Editing an antibody against the sulfur carrier protein ThiS

Our target is the sulfur carrier protein ThiS from Verrucomicrobiae, or possibly one domain of it: MTITLNGKNNSTYKGPILVDEFLSILNLTEVPVLVELNGAAIKKSEFSSTNINDGAIIEIIQISAGG

Our starting antibody Fv, numbered sequentially along each chain, with H: and L: marking heavy and light residues and target residues left unprefixed, is: VH: QVQLQQSGTELVMPGASVKMSCKASGYTSTREISHWVKQRPGQGLEWIGSILIRPGYVSHNEKFKGKATLTVDESSSTAYMQLSSLTSEDSAVYFCSRGHVTSPFEIYWGQGTSVTVSS VL: DIVLTQSPAILSVSPGERVSFSCRASQNVGNYLHWYQQRTNESPRLIIKYASTLESGIPSRFSGSGSGTDFTLSINSVESEDIADYYCQQQSGNTLTFGGGTKLELK

Folding the sequences together gives this model.
């Protein structure tokens, strides 16, 4: 499976993978983030039920808490 | 009660490879992540890499790419780490940890696997 | 790469004394800094998460403070069971980094 992460990464791995699983391997599980998958914003309540599929374009932005 | 059992002590020759295991008992989730950590005698902790139990996706510390290979057998909930081309620098205790992907601080640790590379 | 520098390397104290452990990050890590305790021949144990949040089951004599680059772990009255090595660990980007550790020992 190949995806685009923040415009630069083409990763190959077995899929599908849930958004919350993907965040966990990136060490971002409880880090405030904005997630956009294939042009659609993904709410935190949807992380455990949203699959990242082959060819996905995902954007992950850490939210800075004033610093 | 969740327990992590790591494989036993290894005494190995320089240049060899070793494969160690970390098996969860009493735990059946496939939505887990396993972390691997190195500790040389009298030294601190060093993260090697992490692996999702399903689908086996890996994130490595750059220092350990080519040295450590992380794999998983999803059906037995067992994570593996293979160390290649062993040198005395690889003599250490290797810990595994395991947690659910949504509960990052409900982490359980194995007892460690001691590896000694003979000189 | 983020480097965590812990100081001092060794703290020698008597029971009942207050002690503080320093961790300095080479870059701003917000509050994504965690503290671990490791007793001799044991696995690491999480004691403080997110710089200041006490992990469940950890005695209230432990506390953490700081944000950004400078962090402190404190024990307000050291007990003999607290004799261990202490590590800070950052969670930023897709890497996990530990500090070099501080050994707490009895005088």

Every structure and binding effect here is a computer prediction; none is a laboratory measurement.

We begin with H:R31L, which is predicted to leave us with a poorer binder. It trades a positive charge in CDR-H1 for a hydrophobic side chain. Neither version can be placed on the target with confidence, so contacts offer no explanation, and the starting design remains the running best.

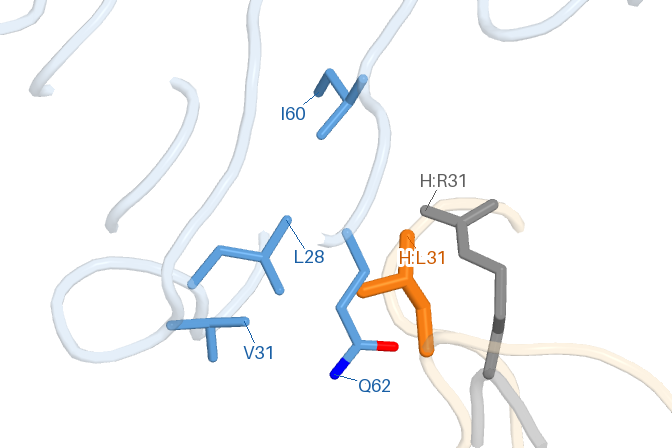
H:R31L near target L28, V31, I60 and Q62, with the old binder laid onto the new pose, the old side chain gray, the new orange and the target blue. In every panel, a dashed line is a polar contact in that particular model; the description keeps to bonds found in a majority of the models.

Next is H:R31M+H:P55Q+H:Y57L+L:N94E, and predicted affinity stays about the same. These edits span CDR-H1, CDR-H2 and CDR-L3, and the pose remains uncertain. They could each be harmless or could cancel out. We keep the starting design.

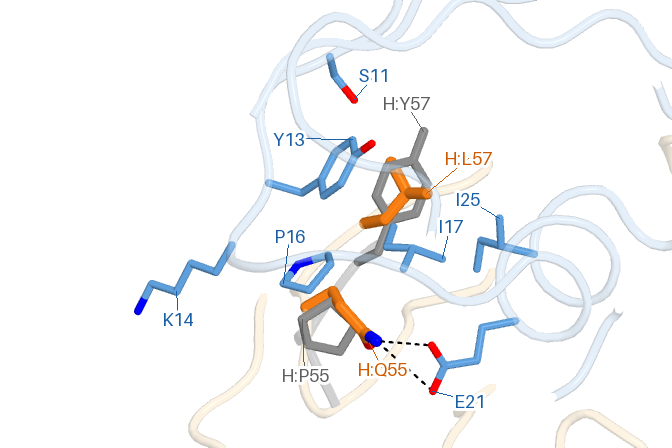
H:Y57L and H:P55Q with target Y13, K14, P16, I17, E21 and I25.

With H:R31P introduced, modelled affinity falls. Proline removes the charge and restricts the backbone of CDR-H1, but without a reliable pose we cannot say which matters. The edit is dropped.

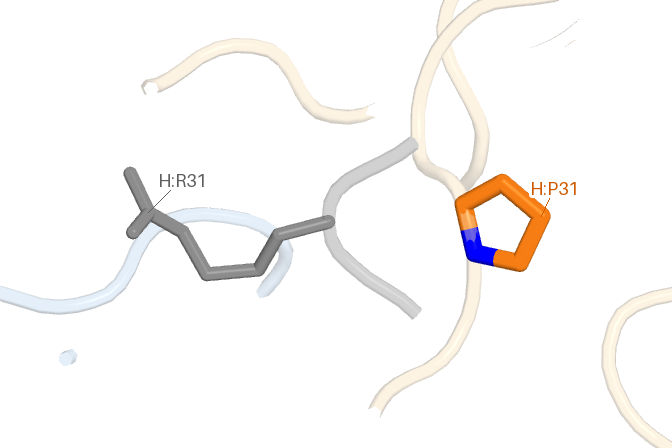
H:R31P, with the old binder laid onto the new pose and no target residue close enough to draw.

Predicted binding with H:I33F+H:F105W+L:N28L+L:L96P worsens. This set enlarges side chains in CDR-H1 and CDR-H3, removes an amide from CDR-L1 and puts proline in CDR-L3. There are no trustworthy contacts to interpret, and we set it aside.

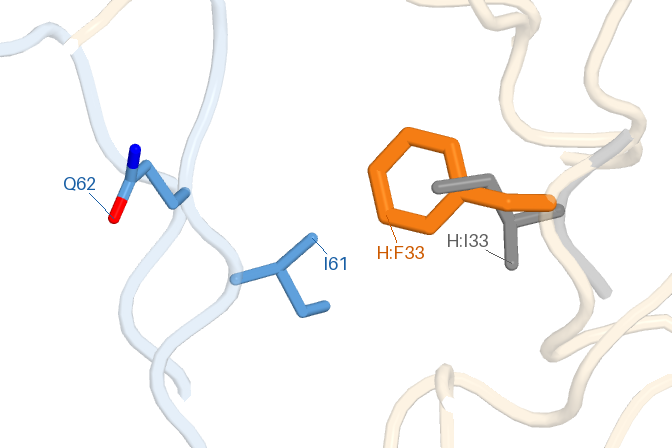
H:I33F near target I61 and Q62, with the old binder laid onto the new pose.

Against the running best, H:V101T+H:T102N+L:Y50F+L:L96V is predicted to give a poorer binder. CDR-H3 becomes more polar, CDR-L2 loses a hydroxyl and a CDR-L3 side chain shortens. The placement is still unresolved, and no single edit can be blamed. We keep none.

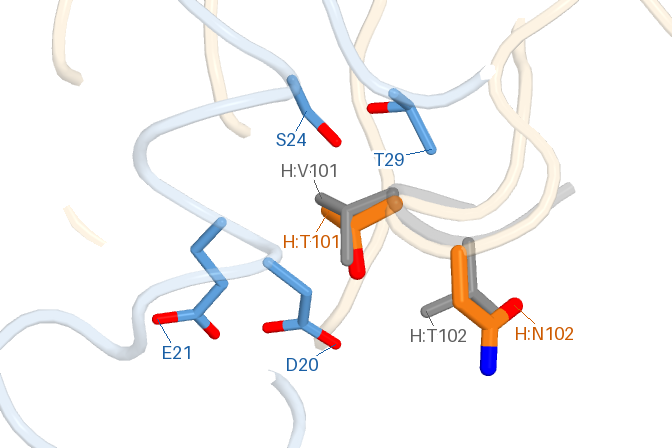
H:V101T and H:T102N with target D20, E21, S24 and T29.

For H:R31Y+H:H35L+H:I51V+H:Y57V, predicted affinity goes down. These changes to CDR-H1 and CDR-H2 also leave the pose in doubt, so the loss goes unexplained and the set is discarded.

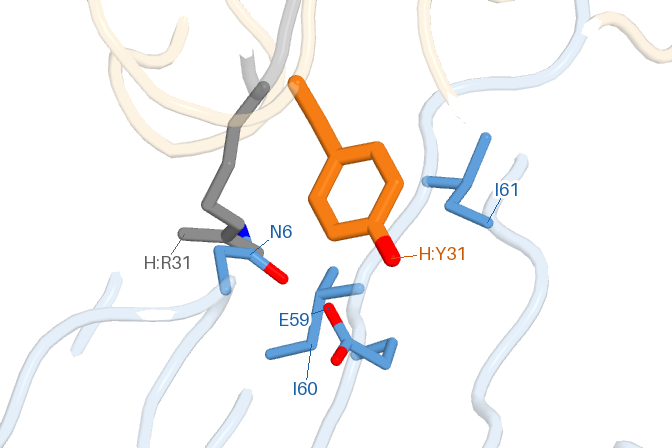
H:R31Y near target N6, E59, I60 and I61, with the old binder laid onto the new pose.

With H:V101L, computed affinity falls. The CDR-H3 side chain stays hydrophobic but grows longer and branches farther from the backbone. Shape may matter here, though we have no dependable contacts to show it. Valine stays.

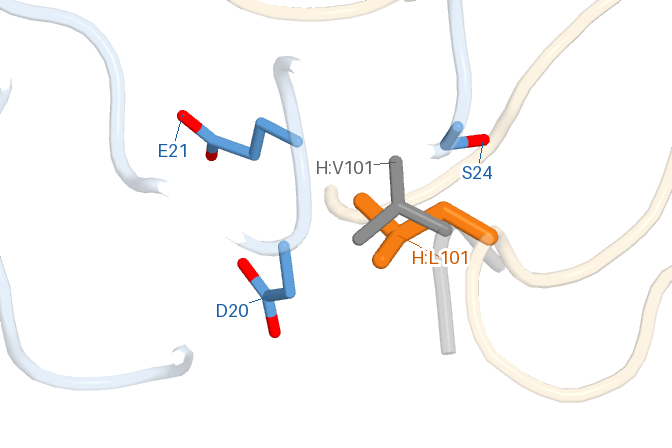
H:V101L with target D20, E21 and S24.

Binding with H:F105E is predicted to worsen. An aromatic ring in CDR-H3 gives way to a negative charge, again with no settled pose to tell us why that hurts. The starting design is still the running best.

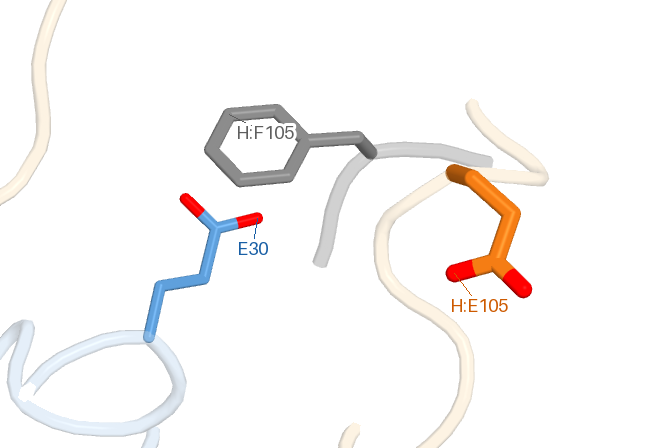
H:F105E with target E30.

Now L:G93P, which is predicted to make a better binder. We also get a pose we can read, in which this CDR-L3 proline rests against target L28. Glycine is flexible and has no side chain, whereas proline limits backbone motion and offers a nonpolar ring. Plausibly it both steadies the loop and suits the leucine. This becomes the running best.

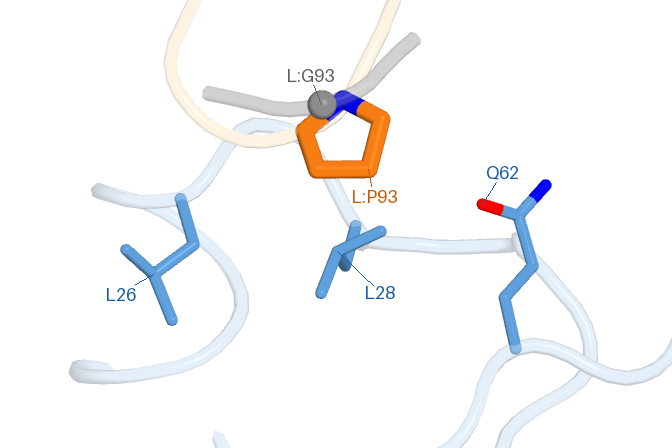
L:G93P with target L26, L28 and Q62.

Predicted affinity for the H:G56L variant goes down sharply. This CDR-H2 glycine makes no lasting contact with the target, yet replacing it costs us the defined pose. The loop may need a backbone shape that glycine adopts easily, or may lack room for leucine. Glycine stays.

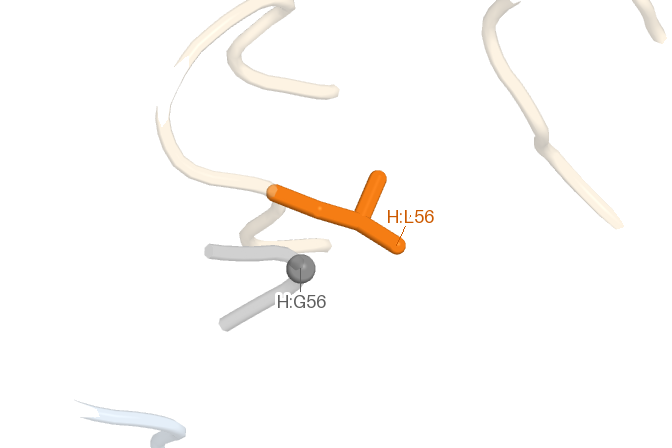
H:G56L, with no target residue close enough to draw.

With L:Y50E introduced, modelled affinity falls. The CDR-L2 tyrosine hydrogen-bonds to target E30, while glutamate finds no stable partner. We have probably lost a useful hydrogen-bond donor, and we may have added repulsion between two acids. We keep tyrosine.

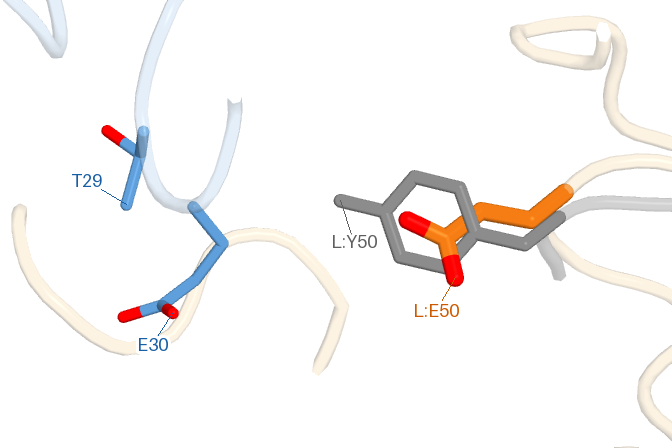
L:Y50E with target T29 and E30.

Predicted binding with H:L52Y worsens greatly. This CDR-H2 leucine nestles against target I17 and against E21 and I25 of the helix. With tyrosine, the pose becomes uncertain. I would infer a snug site that cannot take a long, rigid ring. Leucine stays.

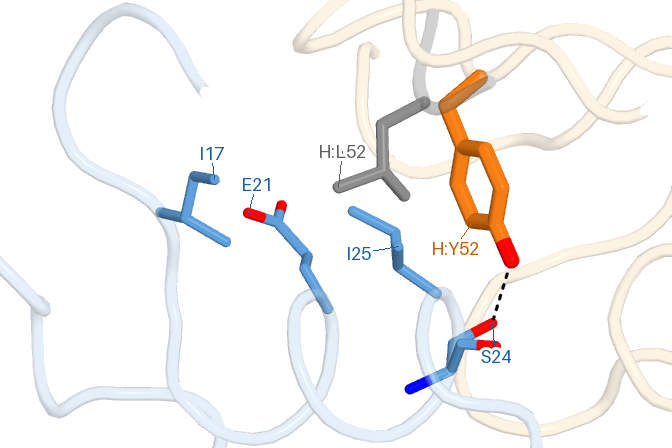
H:L52Y with target I17, E21, S24 and I25.

Against the running best, H:S59T is predicted to leave the binder essentially unchanged. Serine and threonine at this CDR-H2 position both lie against target I25, so an extra methyl group seems tolerated. The backbone of H:V101 gains a hydrogen bond to target S24, without a clear benefit. Serine is retained.

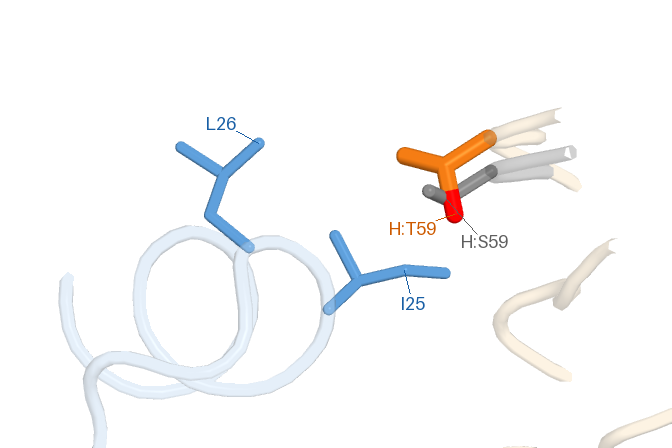
H:S59T with target I25 and L26.

For H:R31N+H:S50L+H:R54N+H:P55L, predicted affinity goes down steeply, and the pose is no longer reliable. Look at what these residues do beforehand. H:R31 forms salt bridges with target D20 and E21, and H:R54 pairs with E21 while hydrogen-bonding to the P16 backbone. H:P55 lies against Y13, K14 and I17, and H:S50 just grazes I25. Removing the positive charges facing an acidic patch is a likely cause, though the new leucines could also crowd the interface. We keep none of these edits.

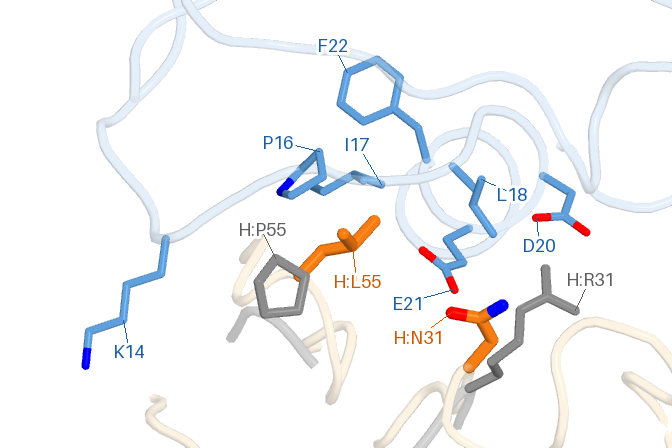
H:P55L and H:R31N near target K14, P16, I17, D20 and E21, with the variant laid onto the earlier design's pose.

With H:Y57A+H:V58T+H:T102H+L:L96Y introduced, computed affinity rises. In CDR-H2, the tyrosine's packing against target Y13, F22 and I25 gives way to an alanine against I17, and H:T58 brushes Y13 and I25, where valine had no persistent contact. In CDR-H3, H:T102 only skims D20 and T29, whereas histidine presses against D20 and hydrogen-bonds to it. In CDR-L3, tyrosine touches N27 more lightly than leucine did.

The neighbors adjust too. H:I33 meets target S24, and H:S59 hydrogen-bonds to the I25 backbone, while H:L52 loses I17, H:R54 loses its bond to P16 and H:P55 loses Y13. A smaller residue at position 57 may let the loop reseat, and histidine is a reasonable partner for aspartate, but we cannot credit any edit alone. The whole set enters the running best.

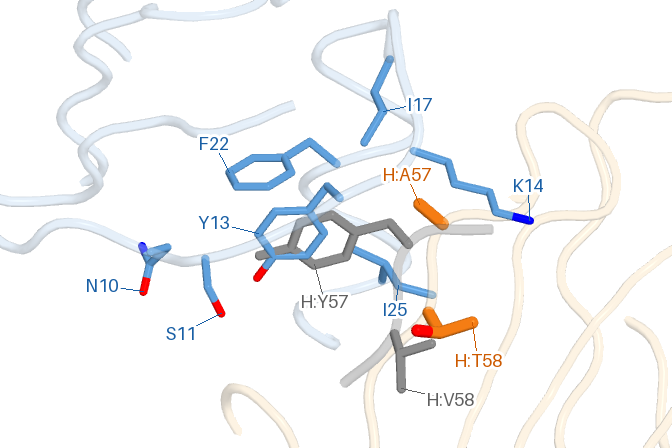
H:Y57A and H:V58T with target Y13, K14, I17, F22 and I25.

Binding with H:P55G is predicted to improve. Proline sits against target K14, G15 and I17, while glycine only brushes K14, G15 and P16. The gains appear elsewhere: H:R54 now lies against P16 and L18, and L:Y96 hydrogen-bonds to N27. A more flexible CDR-H2 may let those residues settle into place. We carry this edit forward.

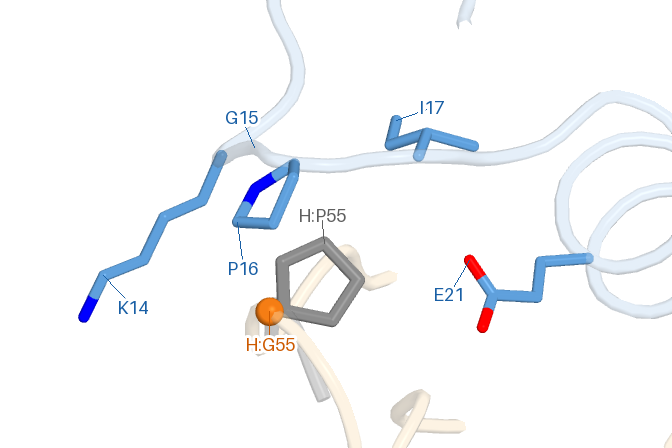
H:P55G with target K14, G15, P16, I17 and E21.

Against the running best, H:S59W is predicted to give a poorer binder. Tryptophan reaches target Y13 as well as I25, but gives up serine's hydrogen bond to the I25 backbone, and the pose shifts. H:L52 picks up I17, L:P93 meets L26 and the H:V101 backbone bonds to S24. However, H:I33 and H:L52 both lose I25, and H:R54 loses P16. Since threonine was tolerated earlier, this position seems to suit a small hydroxyl-bearing residue. Serine stays.

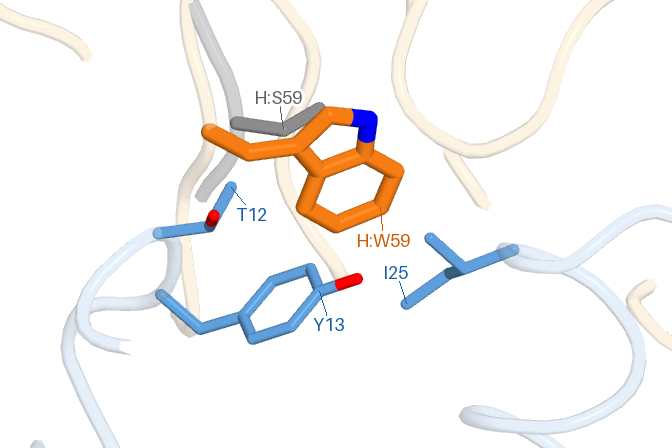
H:S59W near target T12, Y13 and I25, with the old binder laid onto the new pose.

Predicted affinity for the L:N94I variant stays about the same. Both residues make a backbone-to-backbone hydrogen bond with target L26, which may be why the side chain matters little. Elsewhere, H:P104 loses its contact with E30, at no evident cost. We keep asparagine.

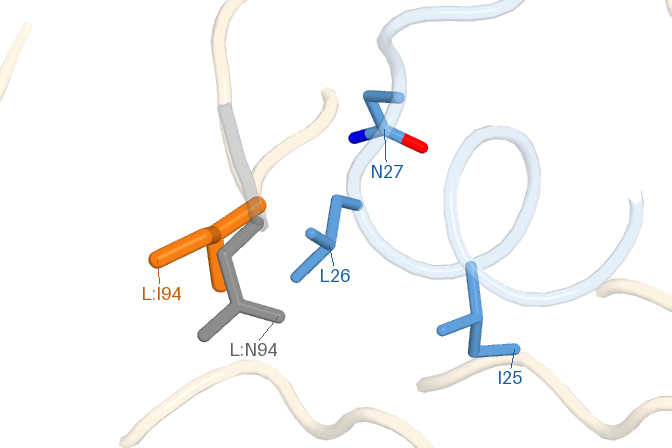
L:N94I with target I25, L26 and N27.

That leaves our best design, carrying H:P55G+H:Y57A+H:V58T+H:T102H+L:G93P+L:L96Y. It is predicted to bind far better than the start, with moderate confidence in its interface.

Its sequence is: VH: QVQLQQSGTELVMPGASVKMSCKASGYTSTREISHWVKQRPGQGLEWIGSILIRGGATSHNEKFKGKATLTVDESSSTAYMQLSSLTSEDSAVYFCSRGHVHSPFEIYWGQGTSVTVSS VL: DIVLTQSPAILSVSPGERVSFSCRASQNVGNYLHWYQQRTNESPRLIIKYASTLESGIPSRFSGSGSGTDFTLSINSVESEDIADYYCQQQSPNTYTFGGGTKLELK

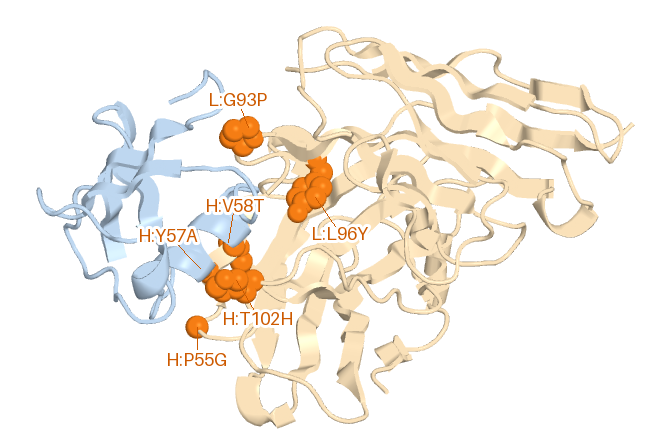
The final complex, with the target pale blue, the binder pale orange and the side chains that differ from the start as orange spheres.

So what does this target want? Along its helix, the predictions favor positive charge facing the acids, with H:R31 at D20 and E21 and H:R54 at E21. They favor aliphatic side chains against E21, S24 and I25, supplied by H:I33, H:L52 and H:V101, and a small hydroxyl-bearing residue at H:S59, beside the I25 backbone. Toward target Y13 through I17, they favor a compact, flexible CDR-H2, with H:G55, H:G56 and H:A57, although the alanine is never tested alone.

From target L26 through V31, the predictions favor proline at L:P93 against L28, and CDR-L3 backbone hydrogen bonds from L:S92 and L:T95 to N27 and from L:N94 to L26. L:Q91 and L:Y96 also engage N27, and L:Y32 covers V31. Around T29 and E30, H:P104 and H:F105 provide packing and L:Y50 donates a hydrogen bond to the glutamate.

Finally, the predictions argue against acidic residues at L:Y50 or H:F105, both beside target E30, against stripping out the arginines, and against added bulk at H:L52, H:G56, H:S59 or H:V101.